Researcher: The target is a CarboxypepD_reg-like domain-containing protein from Chryseobacterium, possibly just one domain of it. The site is a surface of strands and adjoining loops, and the binder is a nanobody.

Target sequence: MKLYFLNATFIFFLISCVATPDYYEGYIFTKEKKPLPNIKVCEINKNNCTITDNKGFFKMKKTKSSINDLAISYKNKPLDTIKTVWSNHGERISYSFVEGKKDTIFIDL

Starting nanobody: QVQLVETGGGLVQPGGSLKLSCAASGSDFSSYIMGWYRQAPGKQRELVATMSNNGNIYSEDSVKGRFTISRDNAKNTVYLQMNSLKPEDTAVYYCNAEGLYPGGPDYWGQGTQVTVSS

Folding the sequences together gives this model.
Amino acid sequence: MKLYFLNATFIFFLISCVATPDYYEGYIFTKEKKPLPNIKVCEINKNNCTITDNKGFFKMKKTKSSINDLAISYKNKPLDTIKTVWSNHGERISYSFVEGKKDTIFIDL
Amino acid sequence: QVQLVETGGGLVQPGGSLKLSCAASGSDFSSYIMGWYRQAPGKQRELVATMSNNGNIYSEDSVKGRFTISRDNAKNTVYLQMNSLKPEDTAVYYCNAEGLYPGGPDYWGQGTQVTVSS
């Protein structure tokens, strides 16, 4: 009777949880540095929208699965698109208009 | 689909207060940007205040400091607290749910009359 011992090697997968932002935030101004209030800000390809307040500020919880660019409009007229994801030659992903950044976009009206 | 019903309008003296309510039925109320508009006789409908689902608020300058929009998502209801009312505030007040995406359909209530007169 031969007994074979199999070495079970447990491979520890280091799951690197890259913390993604929970919400978008920022300011919408004119090129003349005036706040744009009541601008509709929508996550592209999602049913997820907010508005800017009287100071041109918006804050919006993102959908769980992704970080998306933001379409901005006034009275259903498109104004611009806010780019939120940046790639530097494929080496690094950085984010704009996400939690903690409080970025400002200046748009030409 | 969202259906909206306004209540709380009435006759009030200048300097008085009213609280309007807008009860919503249908799915996804908590996702909508909610607003109050008003239309005086012979005038175009104008925005009064809007509020996003996460609490961002815009108010027109003519009502800022006097009117407060609020919402209760558990009750599917949006409110307009109107203080220091003036005769110029006399209008039909409409509740609005903005479309969920650019170009999506808006939903409107039937309106409630507010009259500010001595």
């Amino acid at each position: 009777m031969k007994l074979y011992f199999l070495n079970a090697t447990f491979i520890f997968f280091l799951i690197s949880c890259v913390a993604t932002p929970d919400y978008y935030e920022g300011y919408i101004f004119t090129k003349e540095k005036k706040p744009l209030p009541n601008i509709k800000v929508c996550e592209i390809n999602k049913n997820n929208c907010t508005i800017t307040d009287n100071k041109g500020f918006f804050k919006m919880k993102k959908t769980k699965s992704s970080i998306n660019d933001l379409a901005i409009s006034y009275k259903n007229k498109p104004l611009d698109t806010i780019k939120t994801v940046w790639s530097n030659h494929g080496e690094r992903i950085s984010y704009s208009f996400v939690e903690g950044k409080k970025d400002t976009i200046f748009i030409d009206l | 689909q969202v259906q909206l019903v306004e209540t709380g309008g009435g006759l009030v003296q200048p300097g008085g207060s009213l609280k309007l309510s807008c009860a919503a039925s249908g799915s996804d109320f908590s996702s909508y940007i909610m607003g109050w508009y008003r239309q005086a006789p012979g005038k175009q409908r104008e925005l009064v205040a809007t509020m996003s689902n996460n609490g961002n608020i815009y108010s027109e300058d003519s009502v800022k400091g006097r009117f407060t929009i609020s919402r209760d998502n558990a009750k599917n209801t949006v409110y307009l607290q109107m203080n220091s009312l003036k005769p110029e505030d006399t209008a039909v007040y409409y509740c609005n749910a903005e479309g969920l995406y650019p170009g999506g359909p808006d939903y409107w209530g039937q309106g409630t009359q507010v009259t500010v007169s001595s």

Modeller: The structures and outcomes here are all computed, not measured. Numbering is sequential along each chain, with no antibody scheme. Initially, the binder's CDR1 rests Ile33 on the strands, CDR2 supplies hydrogen bonds and the Tyr58 ring, and CDR3 meets target Lys40, Cys42 and Asn47.

Researcher: Each step starts from the baseline, the best design so far. Is Gly99Ser/Tyr101Trp, in CDR3, predicted to be a stronger binder or a weaker one?

Modeller: A weaker one. The Gly99 backbone originally hydrogen-bonds to target Lys40, while Tyr101 only grazes the surface. The variant cannot be placed reliably, and this step cannot separate the replacements.

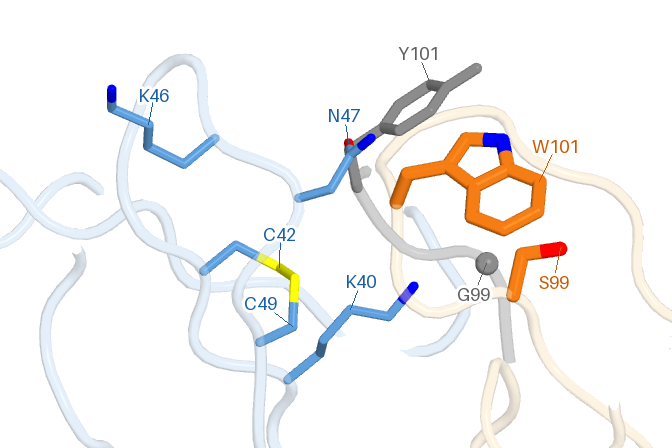
Gly99Ser/Tyr101Trp near target Lys40 and Asn47, with old side chains gray, new ones orange and target residues blue. The close-ups each come from a single predicted structure, whose polar contacts are dashed; the text counts only contacts that most of the models share.

Researcher: Would Tyr101Phe likely compromise the binder's hold?

Modeller: Unlikely; the predicted hold stays about the same. Either ring only brushes the target, so the hydroxyl seems dispensable. Binder Leu100 loses its packing against target Asn47, and the baseline stays.

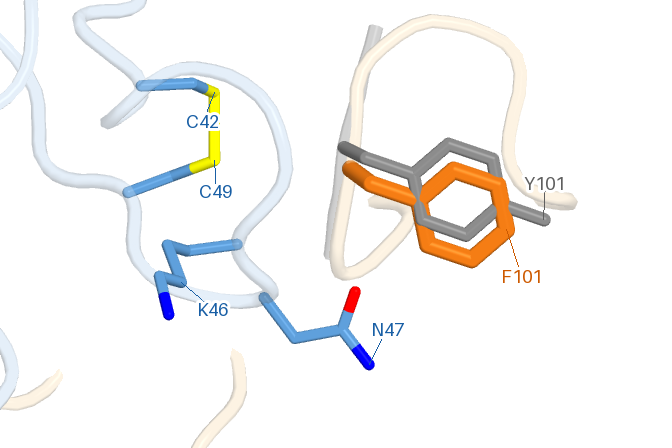
Tyr101Phe beside target Cys42, Lys46, Asn47 and Cys49.

Researcher: Does Gly99Ser alone give the target a stronger partner?

Modeller: No, a weaker one is predicted. The arrangement with a backbone bond to target Lys40 gives way to an uncertain placement. The loop may need glycine's small size or unusual backbone angles.

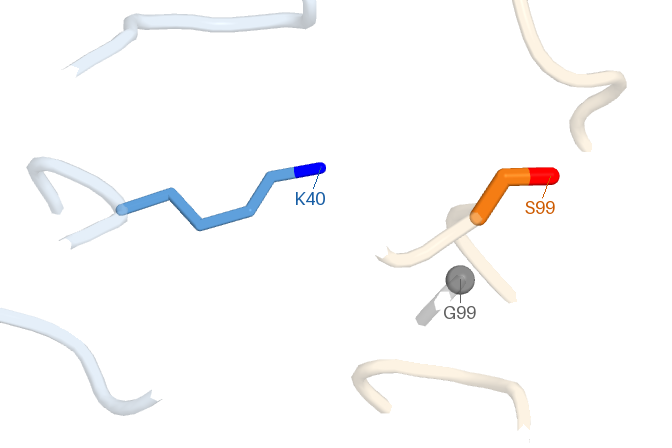
Gly99Ser beside target Lys40.

Researcher: Tell me if Pro102Phe compromises binding.

Modeller: No, predicted binding is about the same. This CDR3 position trades contact with target Cys42 for Ala71, Ile72 and Ser73, apparently an even exchange. Proline stays.

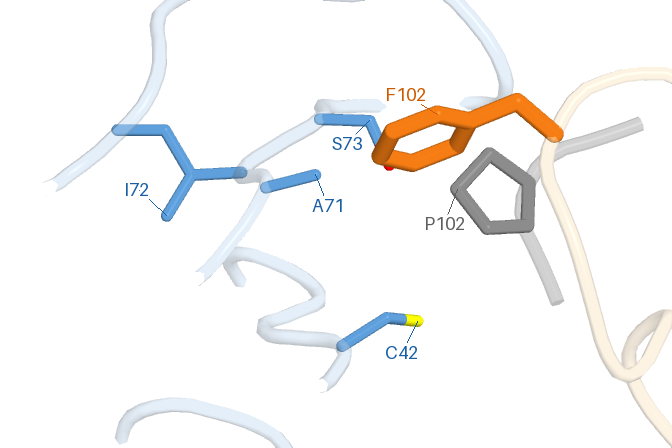
Pro102Phe among target Cys42, Ala71, Ile72 and Ser73.

Researcher: Explain what Ile57Met, in CDR2, does to binding.

Modeller: It leaves modelled binding essentially unchanged and is not kept. Both side chains merely skim target Ile51, Asp53 and Asn54, which may be why it matters little.

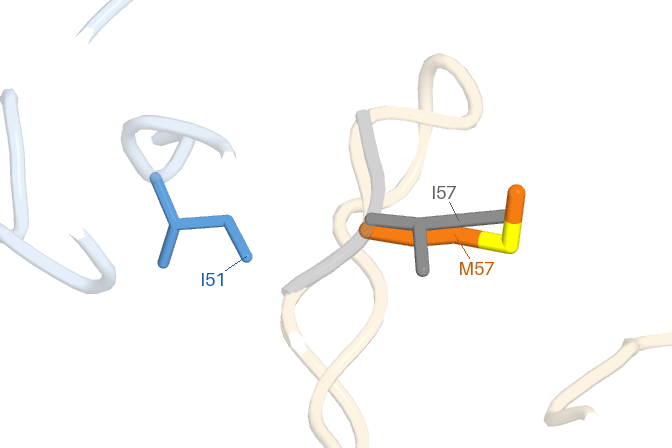
Ile57Met beside target Ile51.

Researcher: Which better describes Asn54Thr/Ile57Leu: stronger than the baseline, or weaker?

Modeller: Weaker, by prediction. Binder Asn54 hydrogen-bonds to target Thr50 and the Lys59 backbone, and the variant has no dependable pose. Threonine may not reach those partners, though leucine could also contribute.

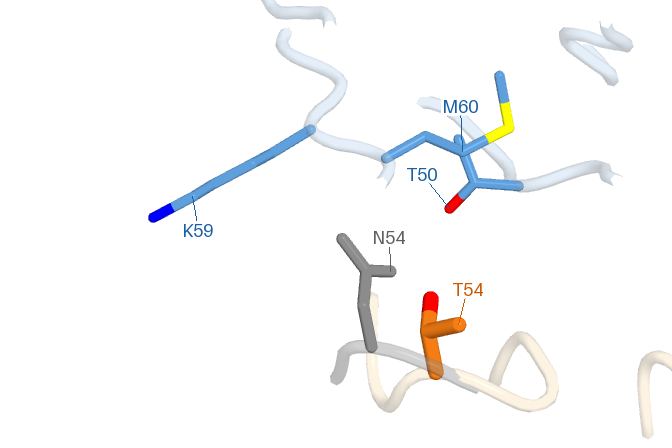
Asn54Thr near target Thr50, Lys59 and Met60.

Researcher: Would Glu98Asp/Leu100Pro, in CDR3, likely loosen the hold?

Modeller: Unlikely; the predicted hold tightens greatly, making this the baseline. Glu98 hardly meets target Lys40, whereas the shorter Asp98 forms a salt bridge with it and a hydrogen bond to target Asn76. Pro100 keeps leucine's contact with target Asn47 and adds a backbone bond to Asn48.

The backbones of binder Tyr101 and Gly104 also gain bonds to target Lys40 and Asn76, although binder Ile33 loses some packing. Proline may steady the loop while aspartate positions the charge, but the credit belongs to the pair.

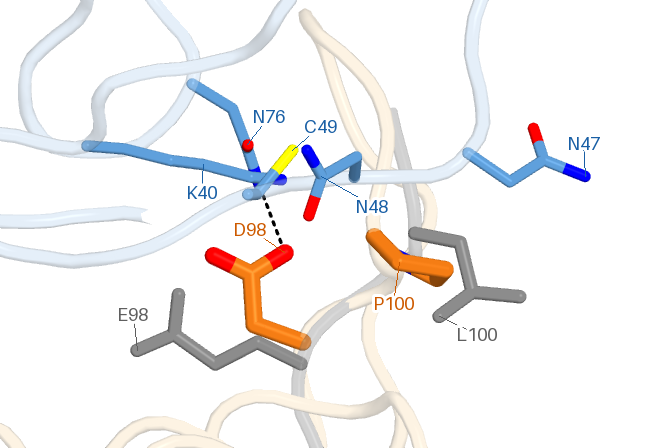
Glu98Asp/Leu100Pro with target Lys40, Asn47, Asn48 and Asn76.

Researcher: Could you check whether Asp98Tyr/Asp106Tyr makes a stronger partner?

Modeller: It makes a far weaker one in the predictions. Tyr98 still lies against target Lys40 and bonds to the Lys75 and Asn76 backbones, but the salt bridge is gone. Binder position 106 stays peripheral, so the lost charge pairing is a plausible cause, though not an isolated one.

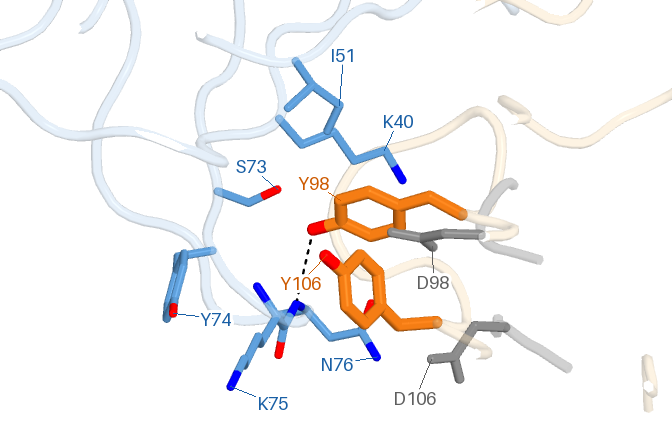
Asp98Tyr/Asp106Tyr near target Lys40, Lys75 and Asn76.

Researcher: Tell me if Thr50Tyr, in the binder's CDR2, compromises binding.

Modeller: Yes, predicted binding is severely compromised. Threonine hydrogen-bonds to target Asn38, and with tyrosine no trustworthy pose emerges. The ring is probably too bulky for this spot.

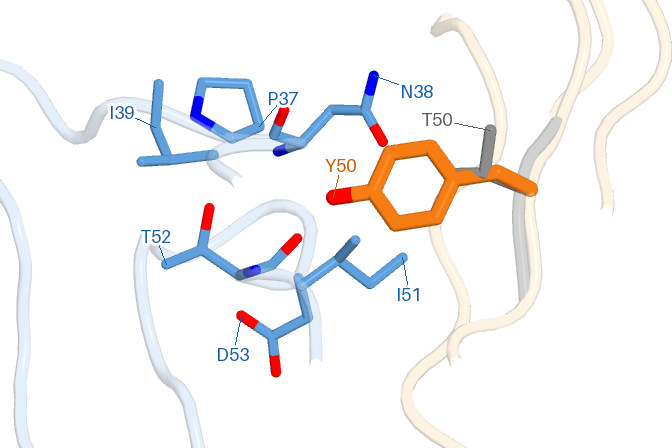
Thr50Tyr laid onto the earlier design's pose, near target Pro37, Asn38 and Ile51.

Researcher: Explain what Tyr58Gln does to binding.

Modeller: It sharply impairs modelled binding. This CDR2 ring lies against target Pro37, Asn38 and Asn54. Glutamine instead bonds to the backbones of target Ile51 and Phe57 in a shifted pose, and binder Thr50 and Ser52 lose their hydrogen bonds. The ring seems to keep CDR2 aligned.

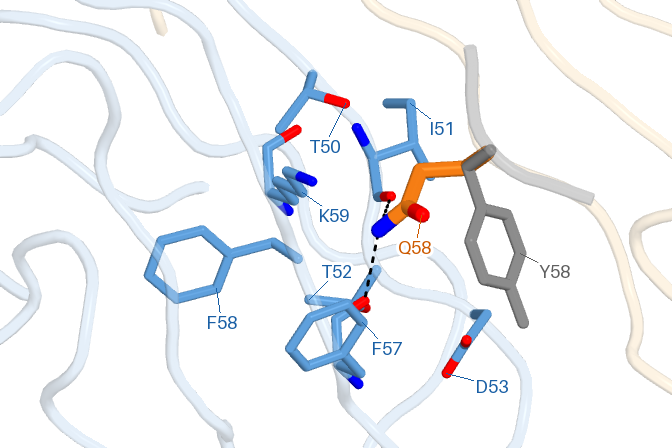
Tyr58Gln near target Ile51 and Phe57, with the old binder laid onto the new pose.

Researcher: Is Tyr101Gln a stronger binder than the baseline, or a weaker one?

Modeller: A stronger one, as computed, and it is carried forward. The backbone bond to target Lys40 persists, while tyrosine's packing on target Asn47 gives way to hydrogen bonds with Asn47 and the Lys46 backbone. An amide appears to suit this polar loop. Binder Pro102 gains a backbone bond to target Ser73, while Pro100 loses its bond to target Asn48.

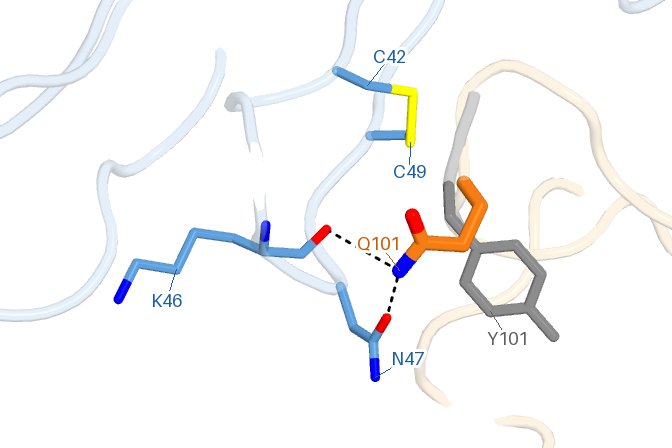
Tyr101Gln beside target Cys42, Lys46, Asn47 and Cys49.

Researcher: Would Pro100Leu/Gly104Glu likely compromise the hold?

Modeller: Yes, the expected hold is much weaker. Leu100 still touches target Asn47, but Glu104 loses glycine's backbone bond to target Asn76. Binder Gln101 also loses its bonds to target Lys40 and Lys46. Either replacement could be distorting CDR3.

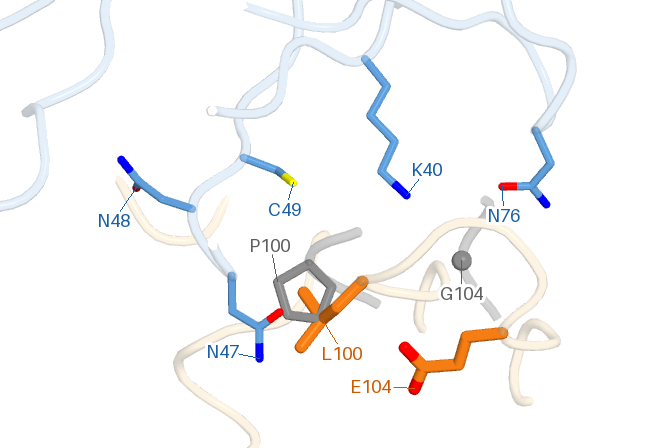
Pro100Leu/Gly104Glu near target Lys40, Asn47 and Asn76.

Researcher: Does Asp98Gly/Pro102Phe give the target a stronger partner?

Modeller: No, a far weaker one is predicted. Gly98 gives up the salt bridge to target Lys40 and the bond to Asn76. Phe102 spreads onto target Ile72 and Pro78 but loses the backbone bond to Ser73. Pro102Phe alone is neutral on the starting design, so suspicion falls on losing Asp98, although the loop now differs.

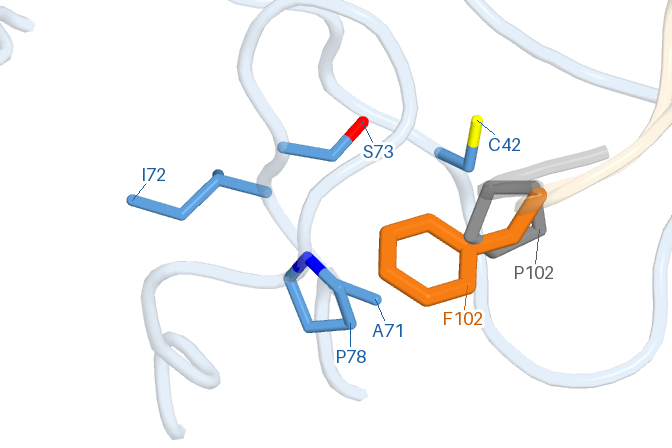
Pro102Phe among target Cys42, Ala71, Ile72, Ser73 and Pro78.

Researcher: Tell me if Asn56Ile compromises binding.

Modeller: It doesn't; it strengthens predicted binding and joins the baseline. This CDR2 position exchanges a hydrogen bond to the target Ile51 backbone for packing against Ile51 and Asp53. Covering this strand with a nonpolar side chain may be worth more than a bond that competes with water.

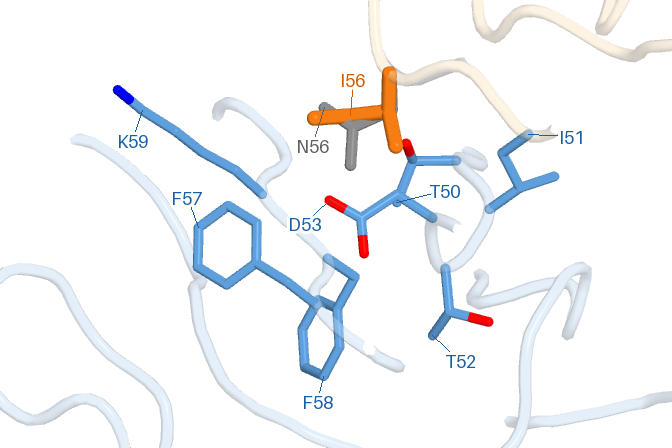
Asn56Ile beside target Ile51, Asp53 and Phe57.

Researcher: Explain what Pro100Ile/Pro102Val does to binding.

Modeller: It impairs computed binding. Ile100 keeps the baseline's contacts with target Asn47 and Asn48, the latter bond having returned. Val102 stays against target Cys42 and Ala71 but loses the bond to Ser73. Binder Asp98 and Gln101 also lose bonds, to target Asn76 and Asn47, suggesting that one or both prolines help shape the loop.

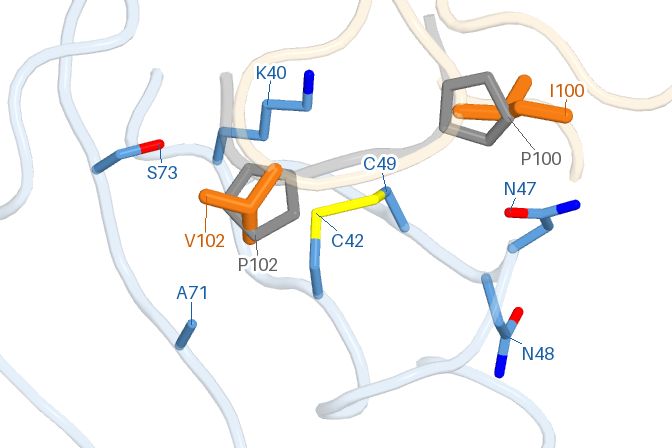
Pro100Ile/Pro102Val near target Cys42, Asn47, Asn48, Ala71 and Ser73.

Researcher: Which better describes Tyr58Asp: a stronger binder or a weaker one?

Modeller: A much weaker one, by prediction. The ring that covers target Pro37, Asn38 and Asn54 is removed, and the binder's placement becomes uncertain. As with glutamine, a smaller polar group seems unable to replace that broad surface.

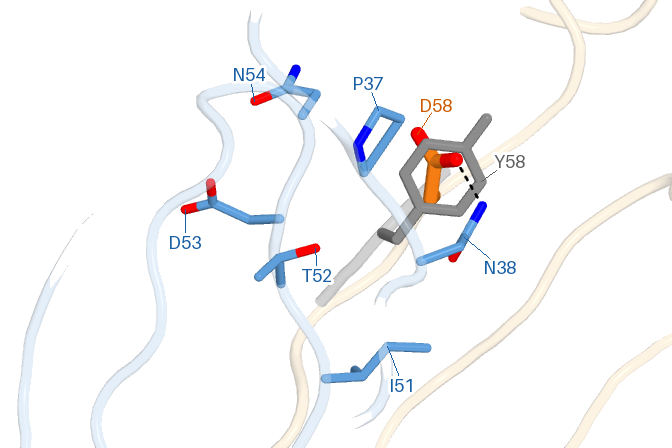
Tyr58Asp near target Pro37, Asn38, Asp53 and Asn54.

Researcher: Would Asn54Asp/Gly103Val likely compromise the hold?

Modeller: Unlikely; the modelled hold tightens, and both are kept. Binder Asp54 trades asparagine's bonds to target Thr50 and Lys59 for packing on Lys59 and Met60 and a bond to the Lys61 backbone. Those lysines may favor a negative charge, though no salt bridge appears. Val103 rests against target Asn76, which glycine scarcely reaches, while binder Asp98 loses its bond there. Either replacement could supply the gain.

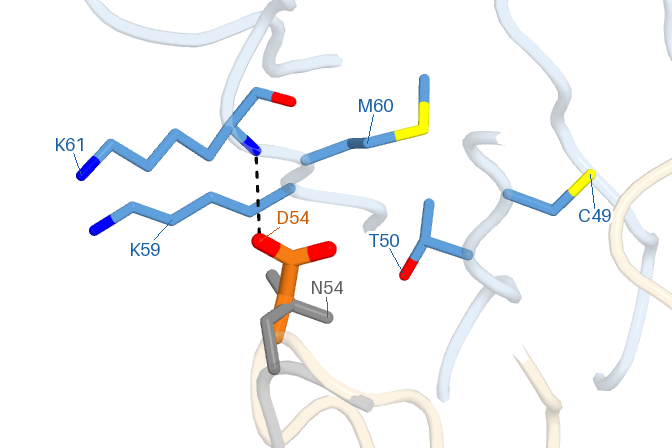
Asn54Asp beside target Thr50, Lys59, Met60 and Lys61.

Researcher: Which design is best overall?

Modeller: The one carrying Asn54Asp/Asn56Ile/Glu98Asp/Leu100Pro/Tyr101Gln/Gly103Val. It is predicted to bind far better than the start, with a confidently modelled interface.

Its sequence: QVQLVETGGGLVQPGGSLKLSCAASGSDFSSYIMGWYRQAPGKQRELVATMSNDGIIYSEDSVKGRFTISRDNAKNTVYLQMNSLKPEDTAVYYCNADGPQPVGPDYWGQGTQVTVSS

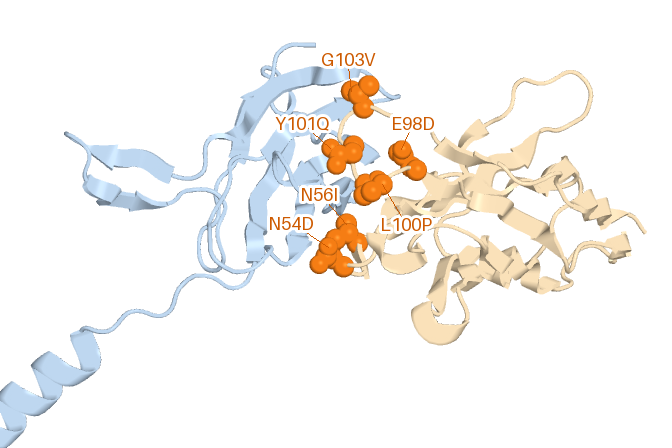
The final complex, with the target pale blue, the binder pale orange and side chains that differ from the start as orange spheres.

Researcher: What does this target want from a binder?

Modeller: Along the strands, the predictions favor packing from binder Ile33 and a nonpolar Ile56, with the Tyr58 ring over target Pro37 and Asn38. Small hydroxyl side chains at binder positions 50 and 52 supply hydrogen bonds.

In CDR3, they favor a short acid at 98 facing target Lys40, glycine at 99 and an amide at 101 toward target Asn47. Binder Pro100, Pro102 and Gly104 appear to support the loop's backbone bonds, though that evidence comes from combined replacements. Binder Asp54 and Val103 are likewise supported only as a pair.

The predictions disfavor bulk at binder position 50, smaller polar groups at 58, serine at 99, and combinations that remove the charge at 98 or the proline at 100. Extra contacts seem to help only when CDR2 stays aligned and CDR3 keeps its network of bonds around target Lys40.